# Reading the interface of a minibinder against a glutaredoxin family protein

The target, a glutaredoxin family protein: MCKGMKQVEGEHRGDVKLYALSTCLWCRRTRRLLDTLGVAYRYVEVDLLDEEQQRRAIEHIKKYNPLGSFPTMVVNDAIPIMGYKEKKIKEVLGFVD

The starting design, an 89-residue minibinder: SPAESRRIIRSFLGEEKFLVRAFPDYLTAEIRREGLRASERVLREIAREYVRKVLEGTGFSDEIIERLFERFYRRFRREKPGFIRRLLQ

Here is the predicted structure of the unmutated complex.
């Protein structure tokens, strides 16, 4: 569990955690989507953490995403979404198109 | 578009060090899952597919993906020589 997560206010649709990098285009697109949907979520920019926290974050991410790639979103500590997946994100969070 | 391609390439380069740190466990798991014998060729091929999966959906040509894979693999060998040596024993 990473303690460096920032909380974004919004509608609660589960425990939404986003593992990101500050330099990552797809991470910014994912956050923009969540902000547009008005969803509450937490996120961390792993590249901005100290080295020990980076290691912990990477080990945690790999439990859900074997590639260790970014972004990785984890919903309810159970459902991973790897990469920018607009349709999948909406489905998992219960939005109707 | 050339501008979007440059942004995506920069994004990958910012991610590369984290991918190098994650790759050893992925590589070990892939070798075990496929029942492969570790060799330089196997490591290189798994690395190529790893980078292709990370870049999946970006629309890059095979040439660009191959170039980014070569860069990634050089960094992996430079930064993880002890792991590679133990794996290939």

The site on the target combines helix residues (Leu25, Trp26, Arg29, Val46, Asp47, Gln54, Arg55, Ile58 and Lys62) with loop residues (Leu21, Thr23, Cys24 and Pro66 through Phe70). The binder meets it mainly with helix 1, joined by helix 2 and the loop after it.

All structures and outcomes here come from computation, and none has been measured. Each mutant is made from the working design, the best sequence so far, and compared with it.

## A22P

Problem: What is A22P predicted to do to the strength of the complex?

Solution: It weakens the modelled complex greatly. Binder Ala22, in helix 1, only brushes target Ile58, Lys62, Leu67 and Gly68, yet with proline there the binder cannot be placed reliably. Proline lacks the backbone NH that a helix needs for hydrogen bonding, so it probably distorts the main binding helix. The starting sequence remains the working design.

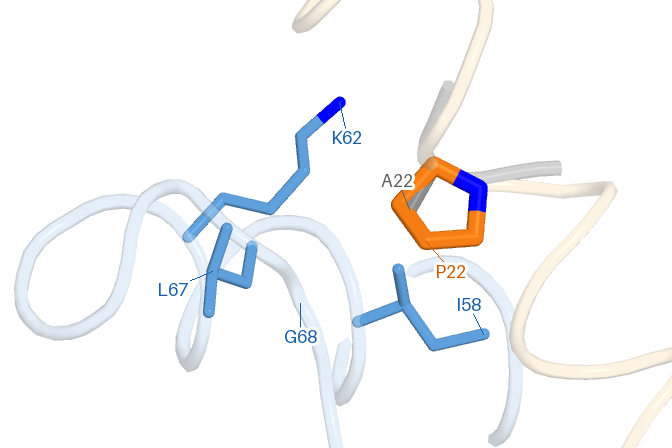
A22P near target Ile58, Lys62, Leu67 and Gly68, with the old side chain gray, the new one orange and target residues blue. Dashes in these pictures mark polar contacts in a single prediction; some don't hold up in repeat predictions, and the text doesn't count them.

## D25S

Problem: If D25S were the only difference from the working design, would predicted binding remain the same?

Solution: Yes, about the same. Binder Asp25, in helix 1, forms a salt bridge with target Lys62 but lies near the like charge of target Glu59. Serine hydrogen-bonds to Lys62 instead, as does the backbone of binder Ala22. These bonds and the relief of repulsion may offset the lost salt bridge. The edit is not kept.

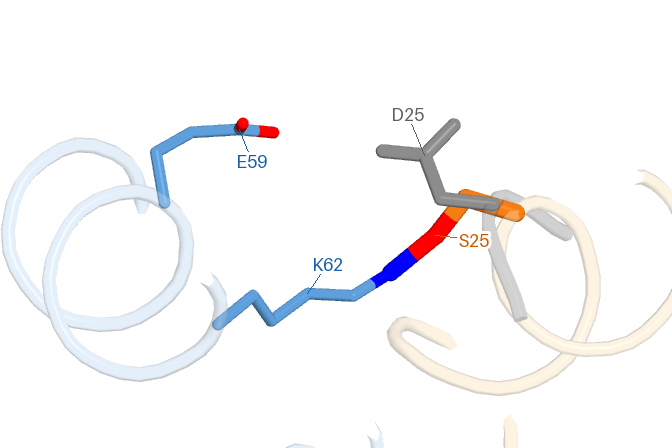
D25S beside target Glu59 and Lys62.

## V54S

Problem: Would the V54S mutant be expected to lose grip on the target?

Solution: Yes, its predicted grip loosens. Binder Val54, in helix 2, rests against target Ser69, whereas serine only grazes Ser69 and Leu67. The smaller, polar side chain probably fills this space less well. Valine stays.

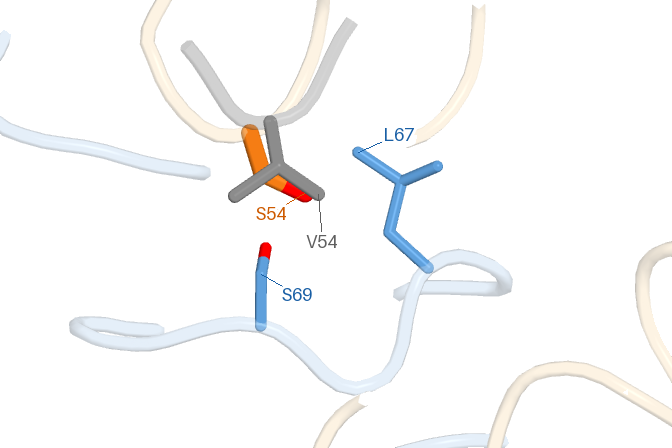
V54S beside target Leu67 and Ser69.

## S11T

Problem: A quick check on S11T: is the prediction a gain, a loss or a wash?

Solution: A large loss. Binder Ser11, in helix 1, hydrogen-bonds to the backbone of target Leu25. Threonine retains a hydroxyl, but the mutant yields no trustworthy bound structure. Its extra methyl group may not fit so close to the target's main chain. The edit is dropped.

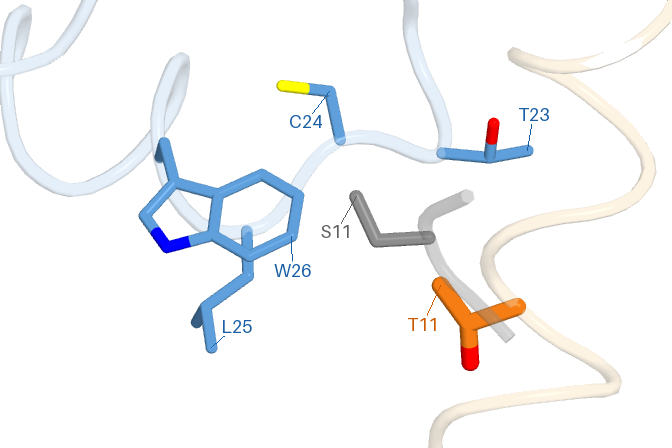
S11T with target Thr23, Cys24, Leu25 and Trp26.

## G14A

Problem: Does G14A impair predicted binding to the target?

Solution: Yes, modelled binding is impaired. Binder Gly14, in helix 1, lightly touches target Leu21 and Thr23, and so does alanine, so the contacts do not explain the result. One possibility is that even a methyl group hinders the helix's approach. Glycine stays.

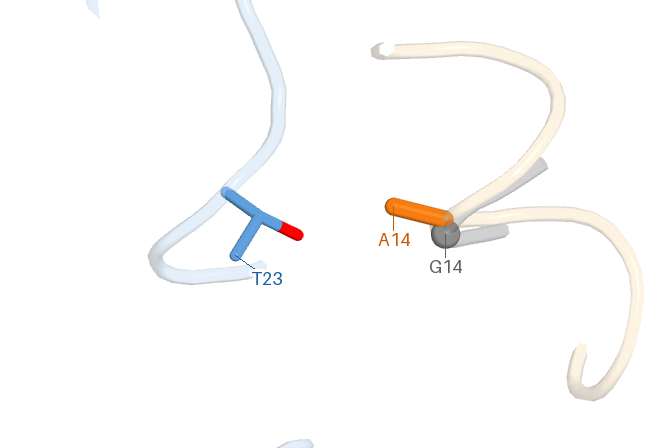
G14A beside target Thr23.

## F18L

Problem: Rank F18L against the working design: which is predicted to bind more strongly?

Solution: The working design, by far. Binder Phe18, in helix 1, nestles among target Leu21, Asp47, Gln54, Ile58 and Phe70. With leucine, the binder's position becomes uncertain. Leucine is also hydrophobic, which suggests that this pocket needs the size and flat shape of the phenyl ring as well. The edit is set aside.

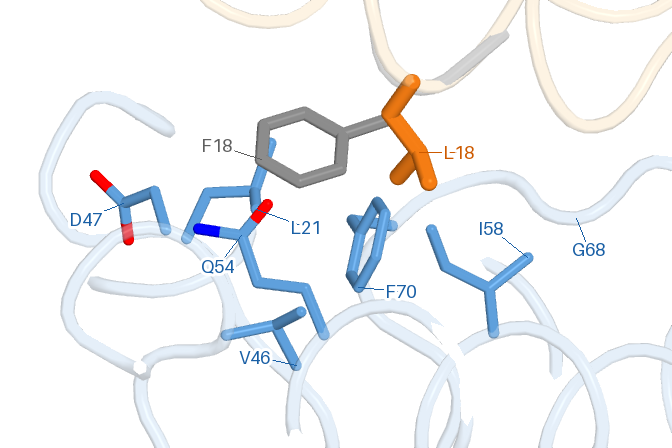
F18L laid onto the working design's pose, among target Leu21, Val46, Asp47, Gln54, Ile58, Gly68 and Phe70.

## S11R

Problem: What does S11R do to the computed strength of the complex?

Solution: It weakens it sharply in the prediction. Arginine removes the hydroxyl that binder Ser11 offers to the backbone of target Leu25, and no dependable complex emerges. Together with S11T, this suggests a space too tight for anything much larger than serine, which is retained.

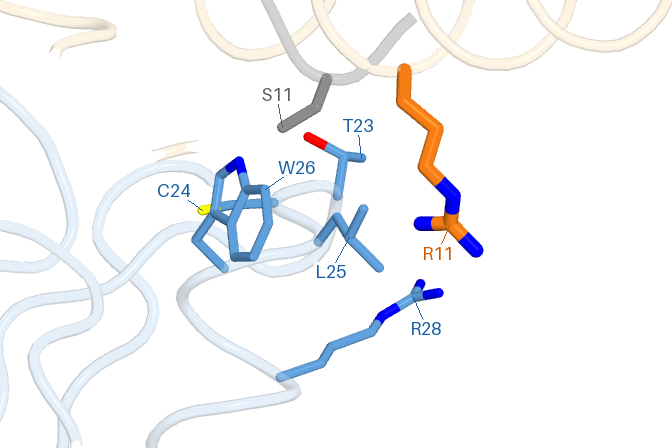
S11R with target Thr23, Cys24, Leu25, Trp26 and Arg28.

## L19I

Problem: With L19I as the only difference from the working design, would modelled binding stay the same?

Solution: No, it is predicted to fall steeply. Binder Leu19, in helix 1, sits against target Ser69, while isoleucine merely skims Leu67, Gly68 and Ser69. The two side chains are isomers, so shape is the likely cause: branching next to the backbone may spoil the fit against this target loop. Leucine stays.

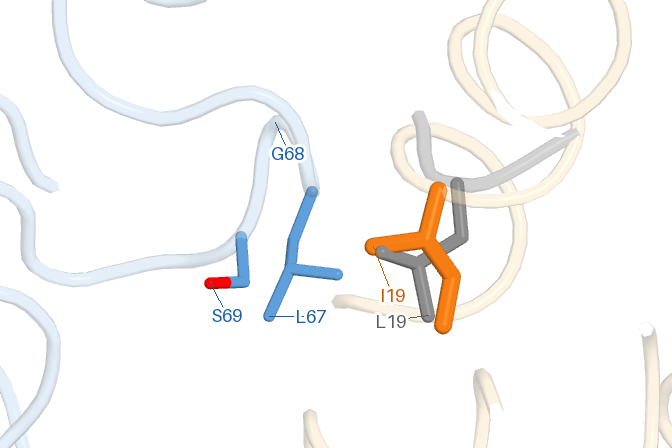
L19I beside target Leu67, Gly68 and Ser69.

## F60L

Problem: If the F60L mutant were made, would it be expected to lose grip?

Solution: No, its predicted grip tightens. Binder position 60 lies in a loop, where neither phenylalanine nor leucine makes lasting contact with the target. Elsewhere, binder Ser11 gains packing against target Leu25. The benefit may be indirect, perhaps through the way the binder's helices settle, but the contacts establish no mechanism. F60L joins the working design.

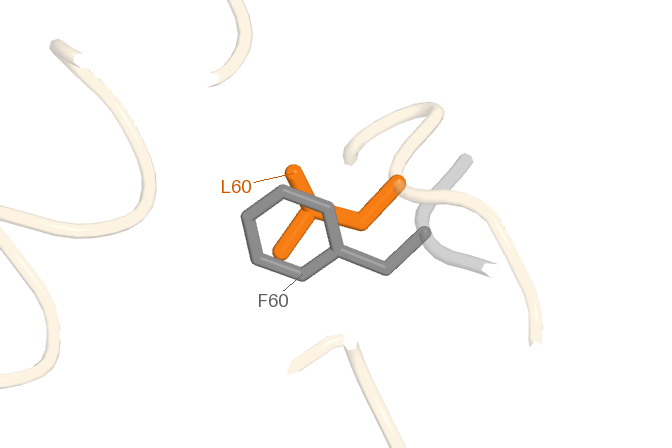
F60L, with no target residue close enough to be drawn.

## F18H

Problem: Is F18H a computed gain, loss or wash?

Solution: A large loss. Binder Phe18 lies against target Leu21, Asp47, Gln54, Ile58 and Phe70, and histidine leaves the binder without a credible placement. A flat ring alone seems insufficient, since this smaller, more polar one probably suits the pocket's nonpolar side chains poorly. Phenylalanine stays.

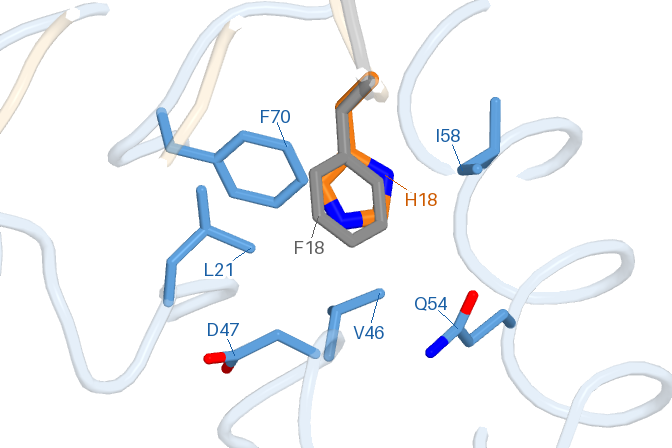
F18H laid onto the working design's pose, among target Leu21, Val46, Asp47, Gln54, Ile58 and Phe70.

## A22Q

Problem: Is A22Q expected to impair binding?

Solution: Yes, predicted binding is severely impaired. Binder Ala22 makes only glancing contact with target Lys62, Leu67 and Gly68, whereas glutamine presses against Ile58 and Lys62. More contact need not mean a better fit: the longer side chain may crowd a spot where helix 1 runs close to the target. The edit is dropped.

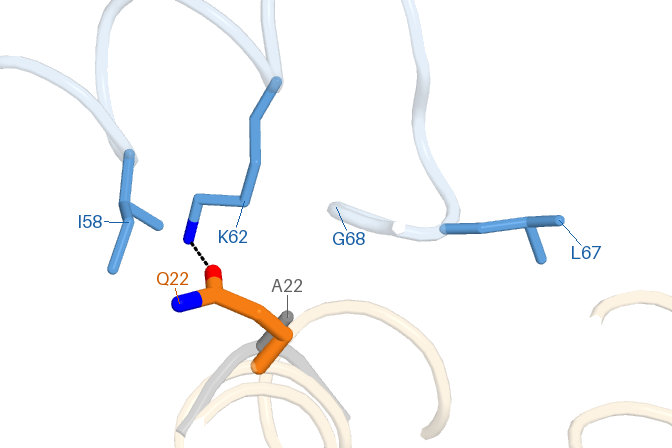
A22Q near target Ile58, Lys62, Leu67 and Gly68.

## F18I

Problem: Between F18I and the working design, which has the stronger modelled binding?

Solution: The working design, by a wide margin. Isoleucine removes the binder's ring from between target Leu21, Ile58 and Phe70, and no reliable bound arrangement is found. Leucine, histidine and isoleucine all fare badly, suggesting that the pocket favors a side chain at once large, flat and nonpolar. Binder Phe18 is retained.

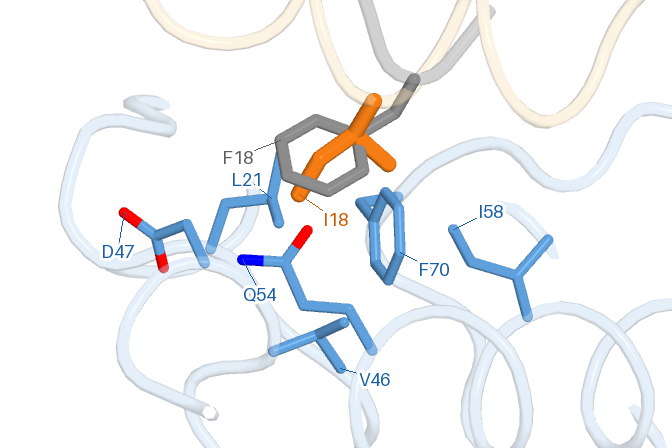
F18I among target Leu21, Val46, Asp47, Gln54, Ile58 and Phe70.

## E15W

Problem: What is E15W expected to do to the strength of the complex?

Solution: It weakens the modelled complex greatly. Binder Glu15, in helix 1, lies against target Leu21 and Phe70 and hydrogen-bonds to the Phe70 backbone. Tryptophan keeps that packing and also reaches target Cys24 and Trp26, while binder Val54 gains contact with target Leu67. The hydrogen bond disappears, however, and the added packing apparently cannot make up for that loss or for the ring's bulk. Glutamate stays.

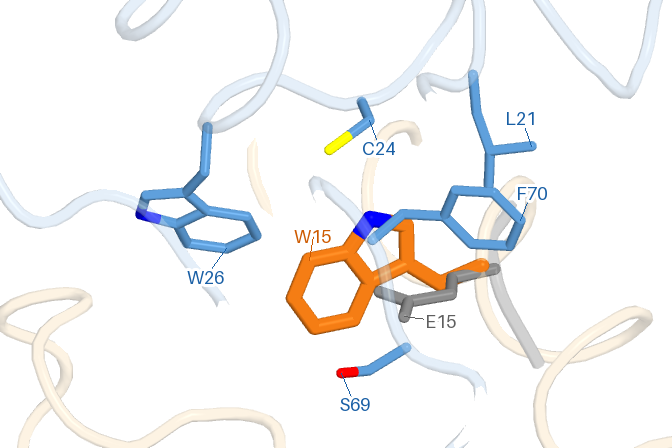
E15W with target Leu21, Cys24, Trp26, Ser69 and Phe70.

## R21M

Problem: If only R21M set a mutant apart from the working design, would predicted binding be unchanged?

Solution: No, it is predicted to increase. Binder Arg21, in helix 1, hydrogen-bonds to target Gln54. Methionine instead leans on target Arg55, and binder Lys17 takes over the bond to Gln54. A neutral, flexible side chain plausibly suits the positive Arg55 better, adding packing while Gln54 still has a partner. R21M joins F60L in the working design.

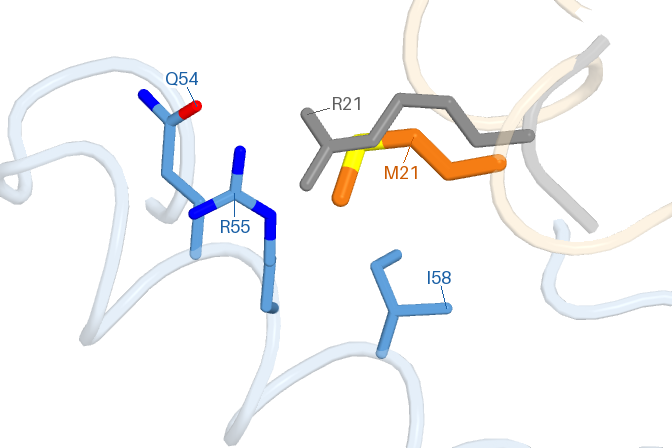
R21M beside target Gln54, Arg55 and Ile58.

## D25A

Problem: Would the D25A mutant lose grip in the prediction?

Solution: Yes, its modelled grip loosens. Binder Asp25 now both rests against target Lys62 and forms a salt bridge with it, and alanine keeps only the packing. Serine, which hydrogen-bonds to Lys62, is tolerated in the starting design, so a polar partner for this lysine may matter more than a negative charge. Aspartate stays.

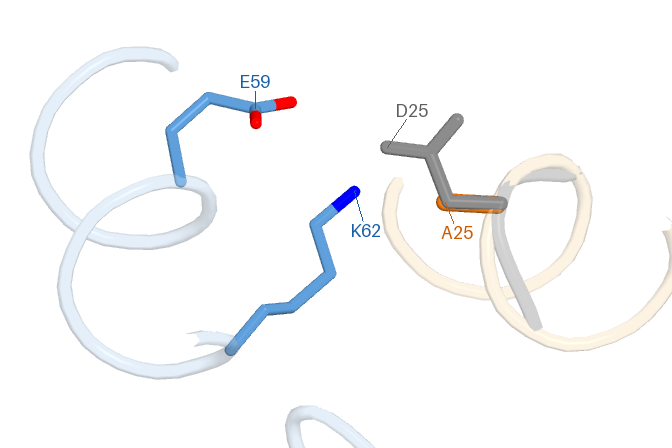
D25A beside target Glu59 and Lys62.

## Y50L

Problem: A quick check on Y50L: predicted gain, loss or wash?

Solution: A loss. Binder Tyr50, in helix 2, lies against target Leu67 and hydrogen-bonds to its backbone. Leucine preserves the packing but has no hydroxyl for the bond. Binder Ser11 and Val54 also lose their packing against target Leu25 and Ser69, respectively, although binder Met21 gains contact with target Ile58. The tyrosine's bond may help seat the whole binder. The edit is not kept.

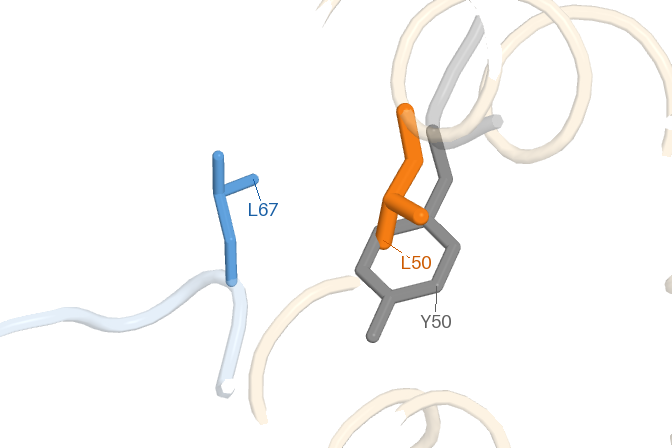
Y50L beside target Leu67.

## A22I

Problem: Does A22I impair computed binding to the target?

Solution: Yes, predicted binding suffers heavily. In the working design, binder Ala22 rests against target Lys62, and isoleucine adds contacts with Ile58 and Gly68. Meanwhile, binder Phe18, Leu19 and Met21 lose their packing against target Val46, Ser69 and Arg55, respectively. As with glutamine, the extra bulk probably wedges helix 1 out of position. Alanine stays.

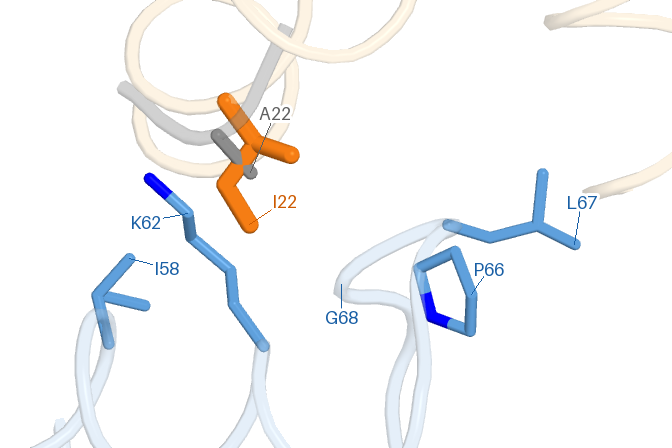
A22I near target Ile58, Lys62, Pro66, Leu67 and Gly68.

## The final design and what the target wants

The best design of the series is R21M/F60L, which ranks far above the start and has a confidently predicted interface.

Its sequence: SPAESRRIIRSFLGEEKFLVMAFPDYLTAEIRREGLRASERVLREIAREYVRKVLEGTGLSDEIIERLFERFYRRFRREKPGFIRRLLQ

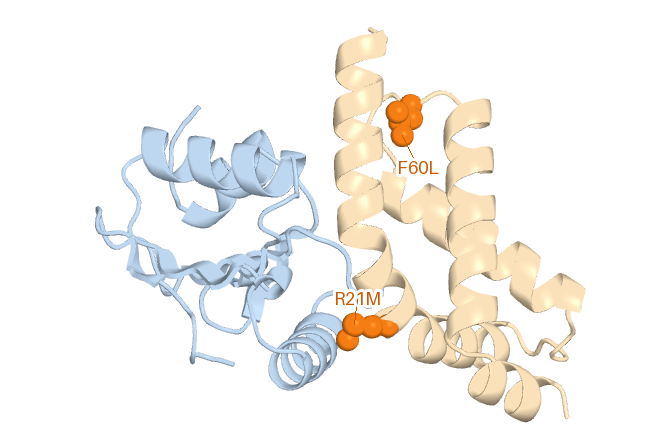
The whole final complex, with the target pale blue, the binder pale orange and the R21M/F60L side chains as orange spheres.

The predictions favor an interface carried by a closely fitted helix 1. Binder Phe18 supplies a large nonpolar ring for the pocket around target Leu21, Ile58 and Phe70, while binder Leu19 and Val54 fit against target Ser69. Binder Ser11, Glu15 and Tyr50 provide polar groups that bond to the target backbone at Leu25, Phe70 and Leu67, respectively.

They also favor glycine at binder position 14, alanine at 22 and a polar partner for target Lys62 at 25. Methionine is preferred to arginine at binder position 21, and leucine to phenylalanine at 60, away from the interface.

The changes they disfavor are added bulk at binder positions 11, 14 and 22, proline at 22, isoleucine at 19, smaller side chains at 18 and 54, and giving up a hydrogen bond to the target's backbone, even in exchange for more packing.